# Fitting a minibinder to streptomycin 6-kinase

The binder covers a mixed surface of streptomycin 6-kinase from Actinomycetes. Helices and strands supply nonpolar side chains, while loops offer prolines, charged residues and backbone groups open to hydrogen bonding.

Target sequence: MPSREAVRILAELLARLTSARAPAGLRSLGDIAARMLGEMSGPEKALVDSLADESERRLLRDCAAALREVADEPGDRLLHWDLHYENVLAADREPWLAIDPKPLAGDPGFELLPALDNRFDALETLWRFDLMTEVLGLDRERARAWTLGRVLQNSLWHIKDGEWELDPDQVSIARSLLAR

Starting binder, 93 residues: MNKEDMKLHLDQVAATVKKGSRSLLGKPSPKKAKLAKEFADKLGLPPVTKEEVLKALKENPDEFVDFFANFSGNPKLANDYKVLFDYIIEVNS

This is the structural model for those sequences.
Amino acid sequence: MPSREAVRILAELLARLTSARAPAGLRSLGDIAARMLGEMSGPEKALVDSLADESERRLLRDCAAALREVADEPGDRLLHWDLHYENVLAADREPWLAIDPKPLAGDPGFELLPALDNRFDALETLWRFDLMTEVLGLDRERARAWTLGRVLQNSLWHIKDGEWELDPDQVSIARSLLAR
Amino acid sequence: MNKEDMKLHLDQVAATVKKGSRSLLGKPSPKKAKLAKEFADKLGLPPVTKEEVLKALKENPDEFVDFFANFSGNPKLANDYKVLFDYIIEVNS
Repeated sequence: MPSREAVRILAELLARLTSARAPAGLRSLGDIAARMLGEMSGPEKALVDSLADESERRLLRDCAAALREVADEPGDRLLHWDLHYENVLAADREPWLAIDPKPLAGDPGFELLPALDNRFDALETLWRFDLMTEVLGLDRERARAWTLGRVLQNSLWHIKDGEWELDPDQVSIARSLLAR
Repeated sequence: MNKEDMKLHLDQVAATVKKGSRSLLGKPSPKKAKLAKEFADKLGLPPVTKEEVLKALKENPDEFVDFFANFSGNPKLANDYKVLFDYIIEVNS
């Protein structure tokens, strides 16, 4: 279970990493978001409709609605995409360093889910989110929307892999953020 | 574009190729630690410093792309690693 200190260390590292502007030519969060929103409204909508549980189908539609609010401002920061507690290692000259980047150009609000999902605890979702947005200096409404868009991304991959139920941890995270 | 902002990104490359120490809340993956050690050994890297990694990256950019794509389990990201590494080299040169 991550302590508040561990969440702060990860968030501070994320803030430093994402302070860099992305070089041209990386995959783009704007393109990813546009693709996902197209999948929610076009012929591919059948993917979401394949989920057995109506409340999960509704959840994904709510995530898409949130993503739509921010997708036209996708950001230009150099994102890691996969920074969770096991990708932060002790180092000699820096106390902690990130590893295993999966580079992406976008808004740092898209970076929060890995730290909410790794070592998941429903009782900790909201305070981890609040601490991370504070440390990164993010607008919480925009960060909430990007985090729900990140749940949508993972859920669409899950469905495309042939699953007919969503990951319960990510469902819990999305419901906690939507209830706020 | 801030050169200082990208020094941490070079440190990240160095940390990824170095056999890992303890993680923030757990142990590094034994598989990933083995891959990093094998890559460093292949390139003849001693204890991996930032300067040694930058030199190795400049001399072997395609090998770093292949390693990171494999290490991440994401072969589709090979172009993104190339873009990132070219940029790190440019800014830190």

All structures and outcomes here are computed, with no assay behind them. Each design makes substitutions in the best binder so far, called the parent, and is compared with it.

## Design 1: Leu84 to Tyr

Problem: Leu84, in binder helix 5, rests against target Leu78 and Pro103. Is tyrosine here bad news for predicted binding?

Solution: Neither good nor bad, so the parent stays. Tyr84 keeps both contacts and also reaches target Pro101. The site appears to have room for a ring without rewarding it.

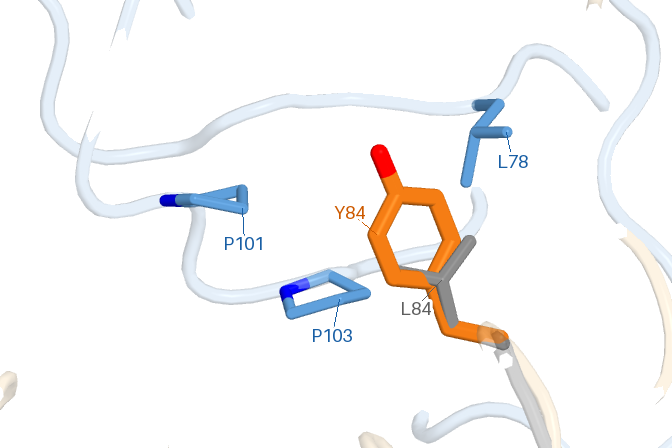
Leu84 to Tyr, with the old side chain gray, the new one orange, and target Leu78, Pro101 and Pro103 blue. These views use one predicted model apiece and draw its polar contacts as dashes; some don't hold up in repeat predictions, and the text doesn't count them.

## Design 2: Leu24 to Lys

Problem: Binder loop residue Leu24 nestles among target Ala6, Ile9, Tyr85, Val88 and Trp96, and its backbone hydrogen-bonds to that of Val88. Is a lysine variant expected to keep, gain or lose binding?

Solution: Likely to lose a great deal, and the parent stays. Lys24 only grazes target Val88 and Trp96, and the backbone bond disappears. This nonpolar pocket probably cannot compensate for burying a charge.

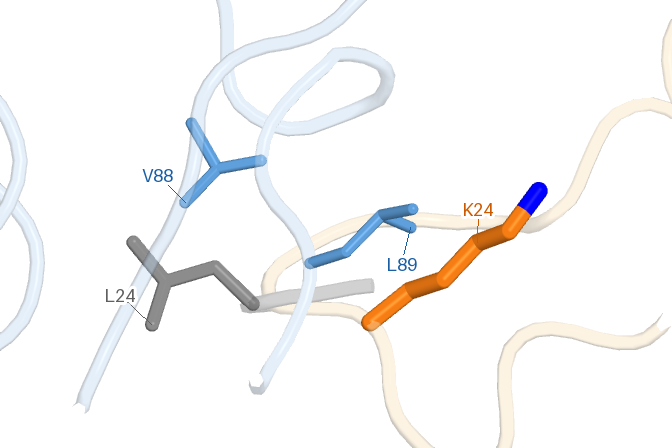
Leu24 to Lys near target Val88 and Leu89, with the parent overlaid on the new pose.

## Design 3: Leu24 to Lys and Leu25 to Val

Problem: Beside the pocket-filling Leu24, binder Leu25 touches target Pro2, Ala6, Tyr85 and Arg119, with a backbone hydrogen bond to Arg119. What do lysine at 24 and valine at 25 do to affinity?

Solution: They sharply lower predicted affinity, and neither is kept. Lys24 merely brushes target Ala90, while Val25 skims target Tyr85, Val88 and Ala90. Lysine alone already causes a large loss, and valine does not rescue it.

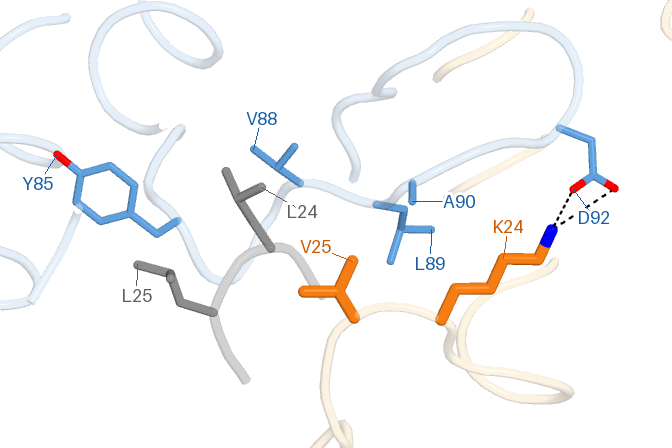
Leu24 to Lys and Leu25 to Val near target Tyr85, Val88 and Ala90, with the parent overlaid on the new pose.

## Design 4: Phe68 to Tyr

Problem: Phe68, in binder helix 4, lies against target Pro101. Does tyrosine leave binding unchanged?

Solution: No, predicted binding goes down, so Phe68 stays. The ring still meets Pro101, but contacts shift elsewhere. Binder Gln12 trades target Pro101 for Leu97 and a hydrogen bond to Ala98, while binder His9 loses its hydrogen bond to target Leu17. The added hydroxyl may disturb how helix 1 sits.

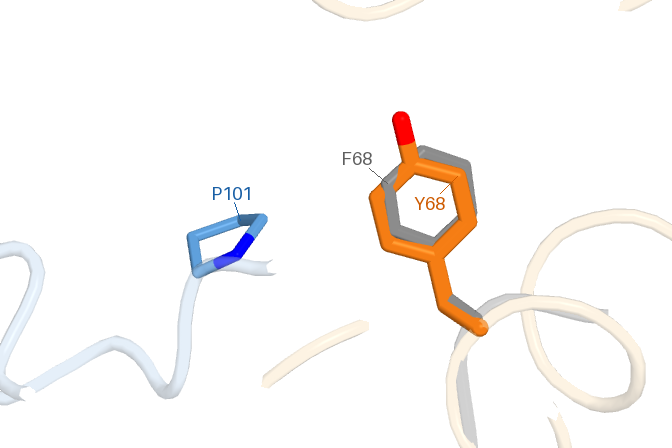
Phe68 to Tyr beside target Pro101.

## Design 5: Ser21 to Asn and Leu25 to Met

Problem: In the binder loop, Ser21 hydrogen-bonds to the backbone of target Ala90, and Leu25 touches target Pro2, Ala6, Tyr85 and Arg119. Are asparagine at 21 and methionine at 25 bad news?

Solution: No, modelled binding is about the same, and the parent stays. Asn21 preserves the bond to Ala90. Met25 touches target Met1, Pro2 and Tyr85 and keeps the backbone bond to Arg119. The new residues seem to do much the same work as the old.

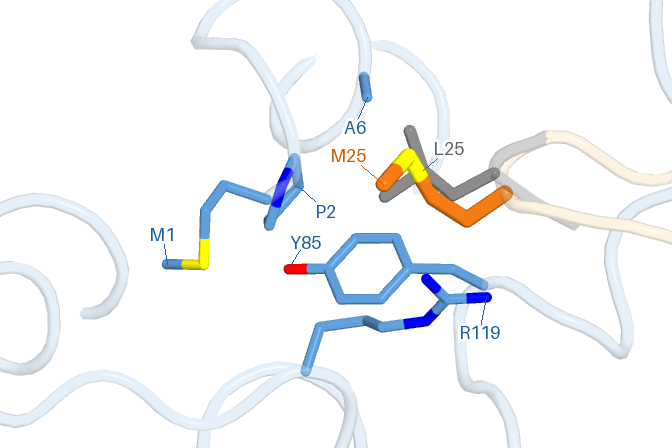
Leu25 to Met among target Met1, Pro2, Ala6, Tyr85 and Arg119.

## Design 6: Leu24 to Trp and Phe68 to Leu

Problem: Binder Leu24 fills the pocket by target Val88 and Trp96, and binder Phe68 meets target Pro101. With tryptophan at 24 and leucine at 68, should we expect binding to hold, rise or fall?

Solution: It is predicted to fall steeply, so the parent stays. Leu68 still touches Pro101, but Trp24 lies outside the pocket, against target Glu86, Leu89 and Ile99. The binder loop also loses its hydrogen bonds to target Ala90. Tryptophan may be too bulky, although neither substitution is tested alone.

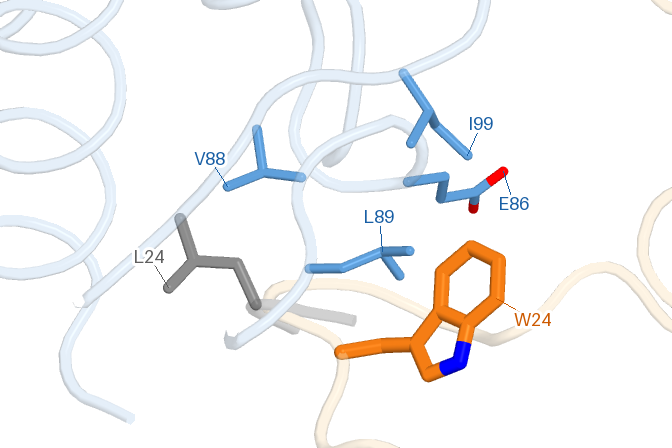
Leu24 to Trp near target Glu86, Val88, Leu89 and Ile99, with the parent overlaid on the new pose.

## Design 7: Leu25 to Gly and Leu84 to Tyr

Problem: Binder Leu25 contacts target Pro2, Ala6, Tyr85 and Arg119, while binder Leu84 contacts target Leu78 and Pro103. What do glycine at 25 and tyrosine at 84 do to affinity?

Solution: They raise predicted affinity, and this design becomes the parent. Gly25 forms a backbone-to-backbone hydrogen bond with target Tyr85, and Tyr84 adds contact with target Pro101. Tyr84 alone is neutral in design 1, which points to glycine, by itself or together with the tyrosine. Its flexibility may let the loop backbone settle closer to the target.

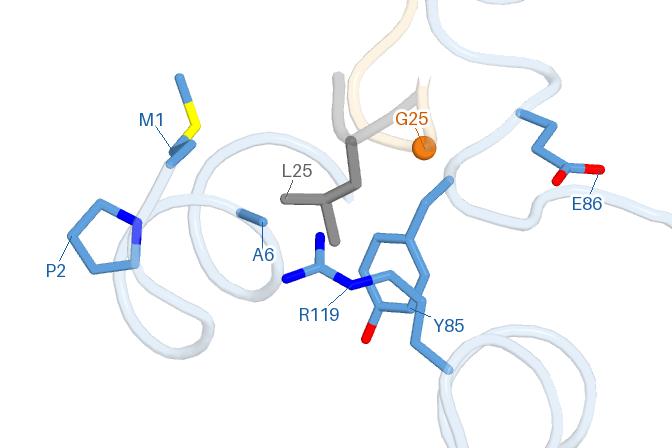
Leu25 to Gly near target Pro2, Ala6, Tyr85, Glu86 and Arg119.

## Design 8: Asp5 to Val

Problem: In this parent, Asp5 of binder helix 1 hydrogen-bonds to target Ser19. Does valine leave binding unchanged?

Solution: Yes, predicted binding is essentially unchanged, and Asp5 stays. Val5 gives up the hydrogen bond and leans on target Leu17 and Ala20, apparently an even trade of polar for nonpolar contact.

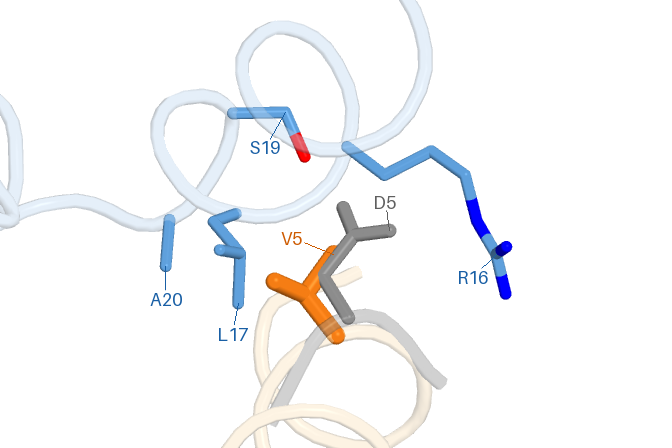
Asp5 to Val beside target Arg16, Leu17, Ser19 and Ala20.

## Design 9: Phe71 to Tyr and Tyr84 to Arg

Problem: Phe71, in binder helix 4, touches target Asp100, and binder Tyr84 covers target Leu78, Pro101 and Pro103. Are tyrosine at 71 and arginine at 84 bad news?

Solution: Yes, very bad news for predicted binding, and the parent stays. The binder cannot be placed reliably, so there are no contacts to interpret. Arginine's charge plausibly suits the nonpolar patch poorly, but Tyr71 may also contribute.

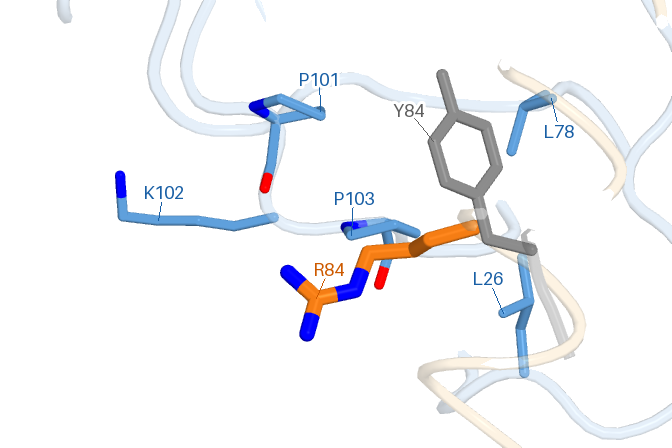
Tyr84 to Arg near target Leu78, Pro101, Lys102 and Pro103, with the variant overlaid on the parent's pose.

## Design 10: Gly25 to His and Tyr84 to Phe

Problem: Binder Gly25 bonds to the backbone of target Tyr85, and binder Tyr84 rests on target Leu78, Pro101 and Pro103. Is a design with histidine at 25 and phenylalanine at 84 expected to keep, gain or lose binding?

Solution: Likely to lose binding, so neither is kept. Phe84 retains the same neighbors. His25 touches target Tyr85, Glu86 and Arg119 but lacks glycine's backbone bond. That loss is a plausible cause, though removing the hydroxyl at 84 could also matter.

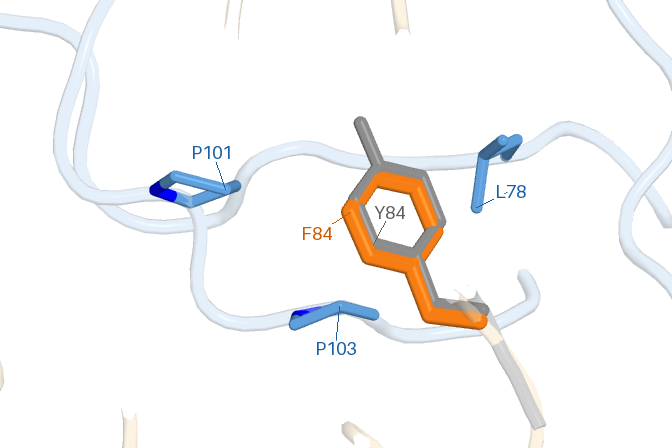
Tyr84 to Phe against target Leu78, Pro101 and Pro103.

## Design 11: Leu24 to Val and Tyr84 to Phe

Problem: The parent's Leu24 touches target Met1, Ala6, Ile9, Tyr85, Val88 and Trp96, and its backbone bonds to Tyr85, Val88 and Arg119. Binder Tyr84 covers the patch around target Pro103. What do valine at 24 and phenylalanine at 84 do to affinity?

Solution: They greatly lower computed affinity, and the parent stays. Phe84 holds its contacts, but Val24 loses target Met1 and Ile9 and the bonds to Tyr85 and Arg119. Valine is probably too short for the pocket, although its effect is not isolated.

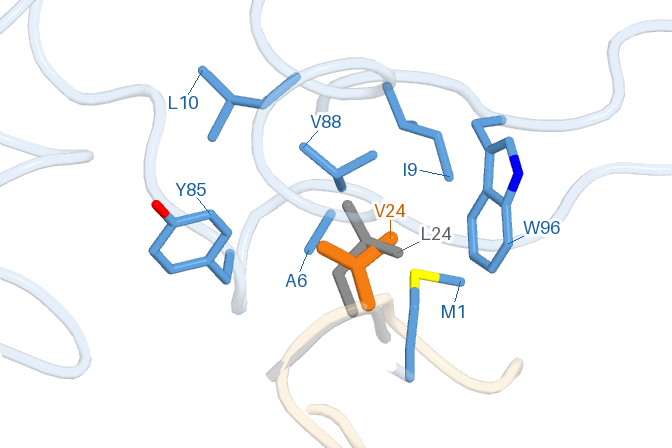
Leu24 to Val among target Ala6, Ile9, Tyr85, Val88 and Trp96.

## Design 12: Leu24 to Thr and Tyr87 to Val

Problem: Binder Leu24 occupies the pocket by target Ile9 and Trp96, while Tyr87 in binder helix 5 touches target Pro23. Do threonine at 24 and valine at 87 leave binding unchanged?

Solution: No, predicted binding drops far below that of the parent, which stays. No trustworthy arrangement of the complex emerges, so contacts cannot explain the drop. Short, polar threonine seems a poor match for the pocket, but losing the ring at 87 may count too.

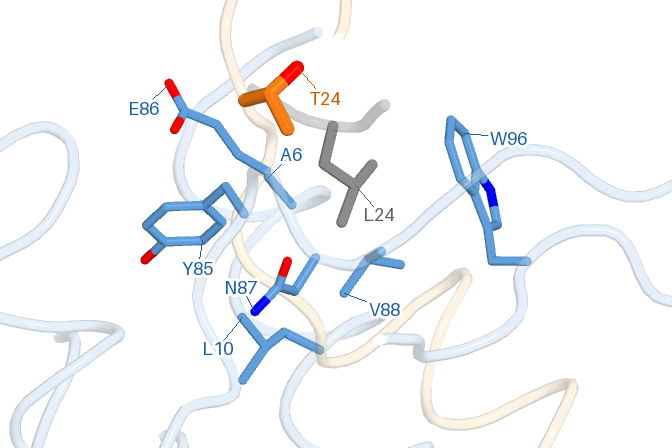
Leu24 to Thr near target Ala6, Tyr85, Val88 and Trp96, with the variant overlaid on the parent's pose.

## Design 13: Lys19 to Met

Problem: Lys19, in the loop after binder helix 1, makes no lasting contact with the target. Is methionine here bad news?

Solution: No, it is good news for predicted binding, and this design becomes the parent. Met19 reaches target Ile99 and binder Pro28 meets target Leu89, though binder Ser21 loses its bond to target Ala90. A flexible, uncharged side chain probably helps by covering more of the nonpolar Ile99.

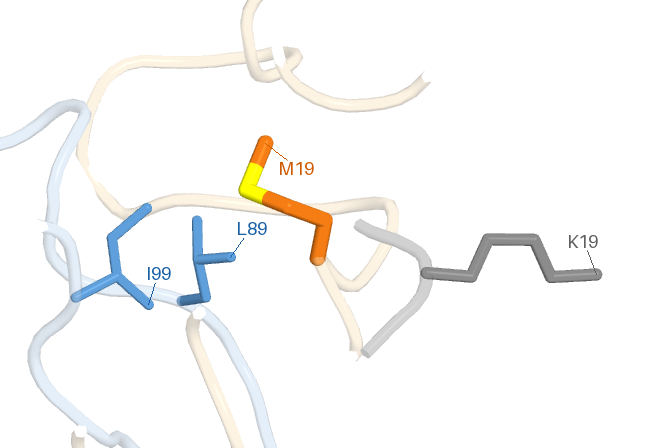
Lys19 to Met near target Leu89 and Ile99.

## Design 14: Lys7 to Glu and Gln12 to Thr

Problem: In binder helix 1, Lys7 has no regular target partner, while Gln12 touches target Leu17, Ala98 and Pro101. With glutamate at 7 and threonine at 12, is the binder expected to keep, gain or lose binding?

Solution: Likely to keep it, and the parent stays. Glu7 also finds no partner, and Thr12 exchanges target Leu17 for Ile99. The reversed charge seems to lie clear of the interface, and the contact swap may balance out.

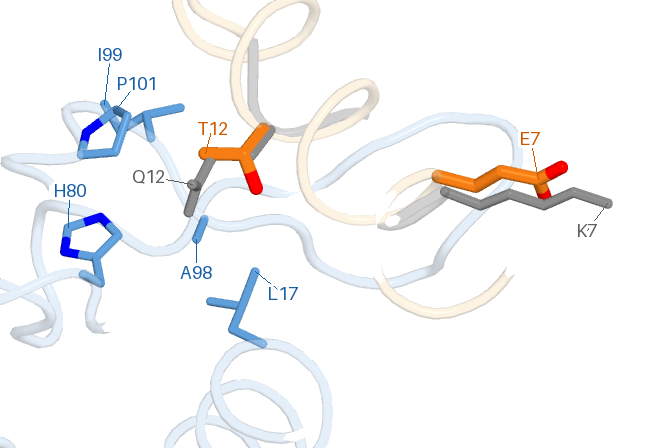
Lys7 to Glu and Gln12 to Thr, with target Leu17, His80, Ala98, Ile99 and Pro101.

## Design 15: Leu8 to Phe

Problem: Leu8, in binder helix 1, lies against target Arg16 and Leu17. What does phenylalanine do to affinity?

Solution: It leaves predicted affinity about the same, so Leu8 stays. Phe8 keeps both neighbors and adds target Leu13 and Leu97. The ring appears to fit, but the contacts do not explain why its wider reach brings no gain.

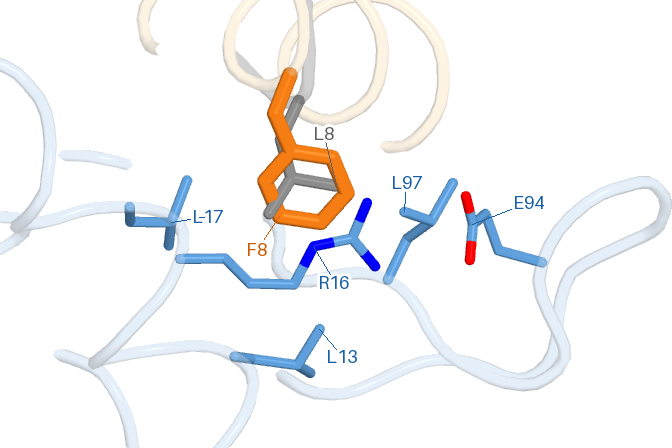
Leu8 to Phe among target Leu13, Arg16, Leu17, Glu94 and Leu97.

## The resulting binder

Design 13 is the best overall. It carries Lys19 to Met, Leu25 to Gly and Leu84 to Tyr, and is predicted to bind far better than the starting binder, with a confidently modelled interface.

Final sequence: MNKEDMKLHLDQVAATVKMGSRSLGGKPSPKKAKLAKEFADKLGLPPVTKEEVLKALKENPDEFVDFFANFSGNPKLANDYKVYFDYIIEVNS

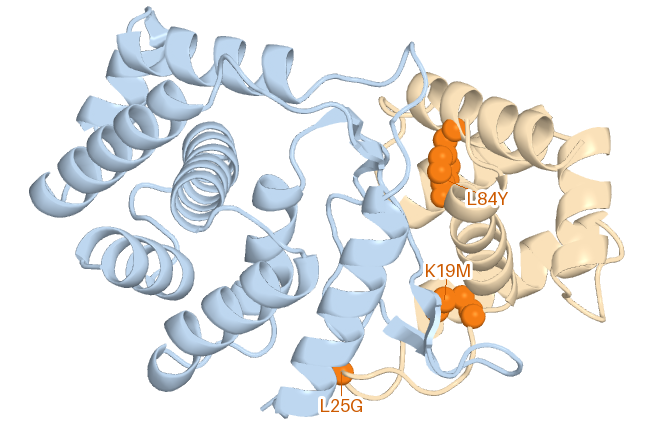
The whole final complex, with the target pale blue, the binder pale orange, and the substituted positions as orange spheres.

## What this target wants from a binder

The predictions favor leucine at binder position 24, in the pocket formed by target Ala6, Ile9, Tyr85, Val88 and Trp96. Every design that replaces it fares far worse, though only lysine is tested alone. They also favor glycine at 25, seen alongside Tyr84, and methionine at 19 against target Ile99. In the resulting loop, the backbone of binder residues 22, 24 and 25 hydrogen-bonds to target Ala90, Val88 and Tyr85.

The binder's helices carry most of the remaining modelled interface. Helix 1 spans target Leu17 and Leu97, while binder Phe68, Tyr81 and Tyr84 gather around target Pro101. Position 84 accepts leucine or tyrosine, and positions 5, 7, 8, 12 and 21 tolerate the substitutions tried, without gain.

The predictions argue against a charge at binder position 24 and an added hydroxyl at 68. Paired substitutions also suggest avoiding bulkier or shorter residues at 24, histidine at 25 and arginine at 84. Extra contact alone does not reliably improve predicted binding: fit in the pocket and backbone hydrogen bonding appear to matter more.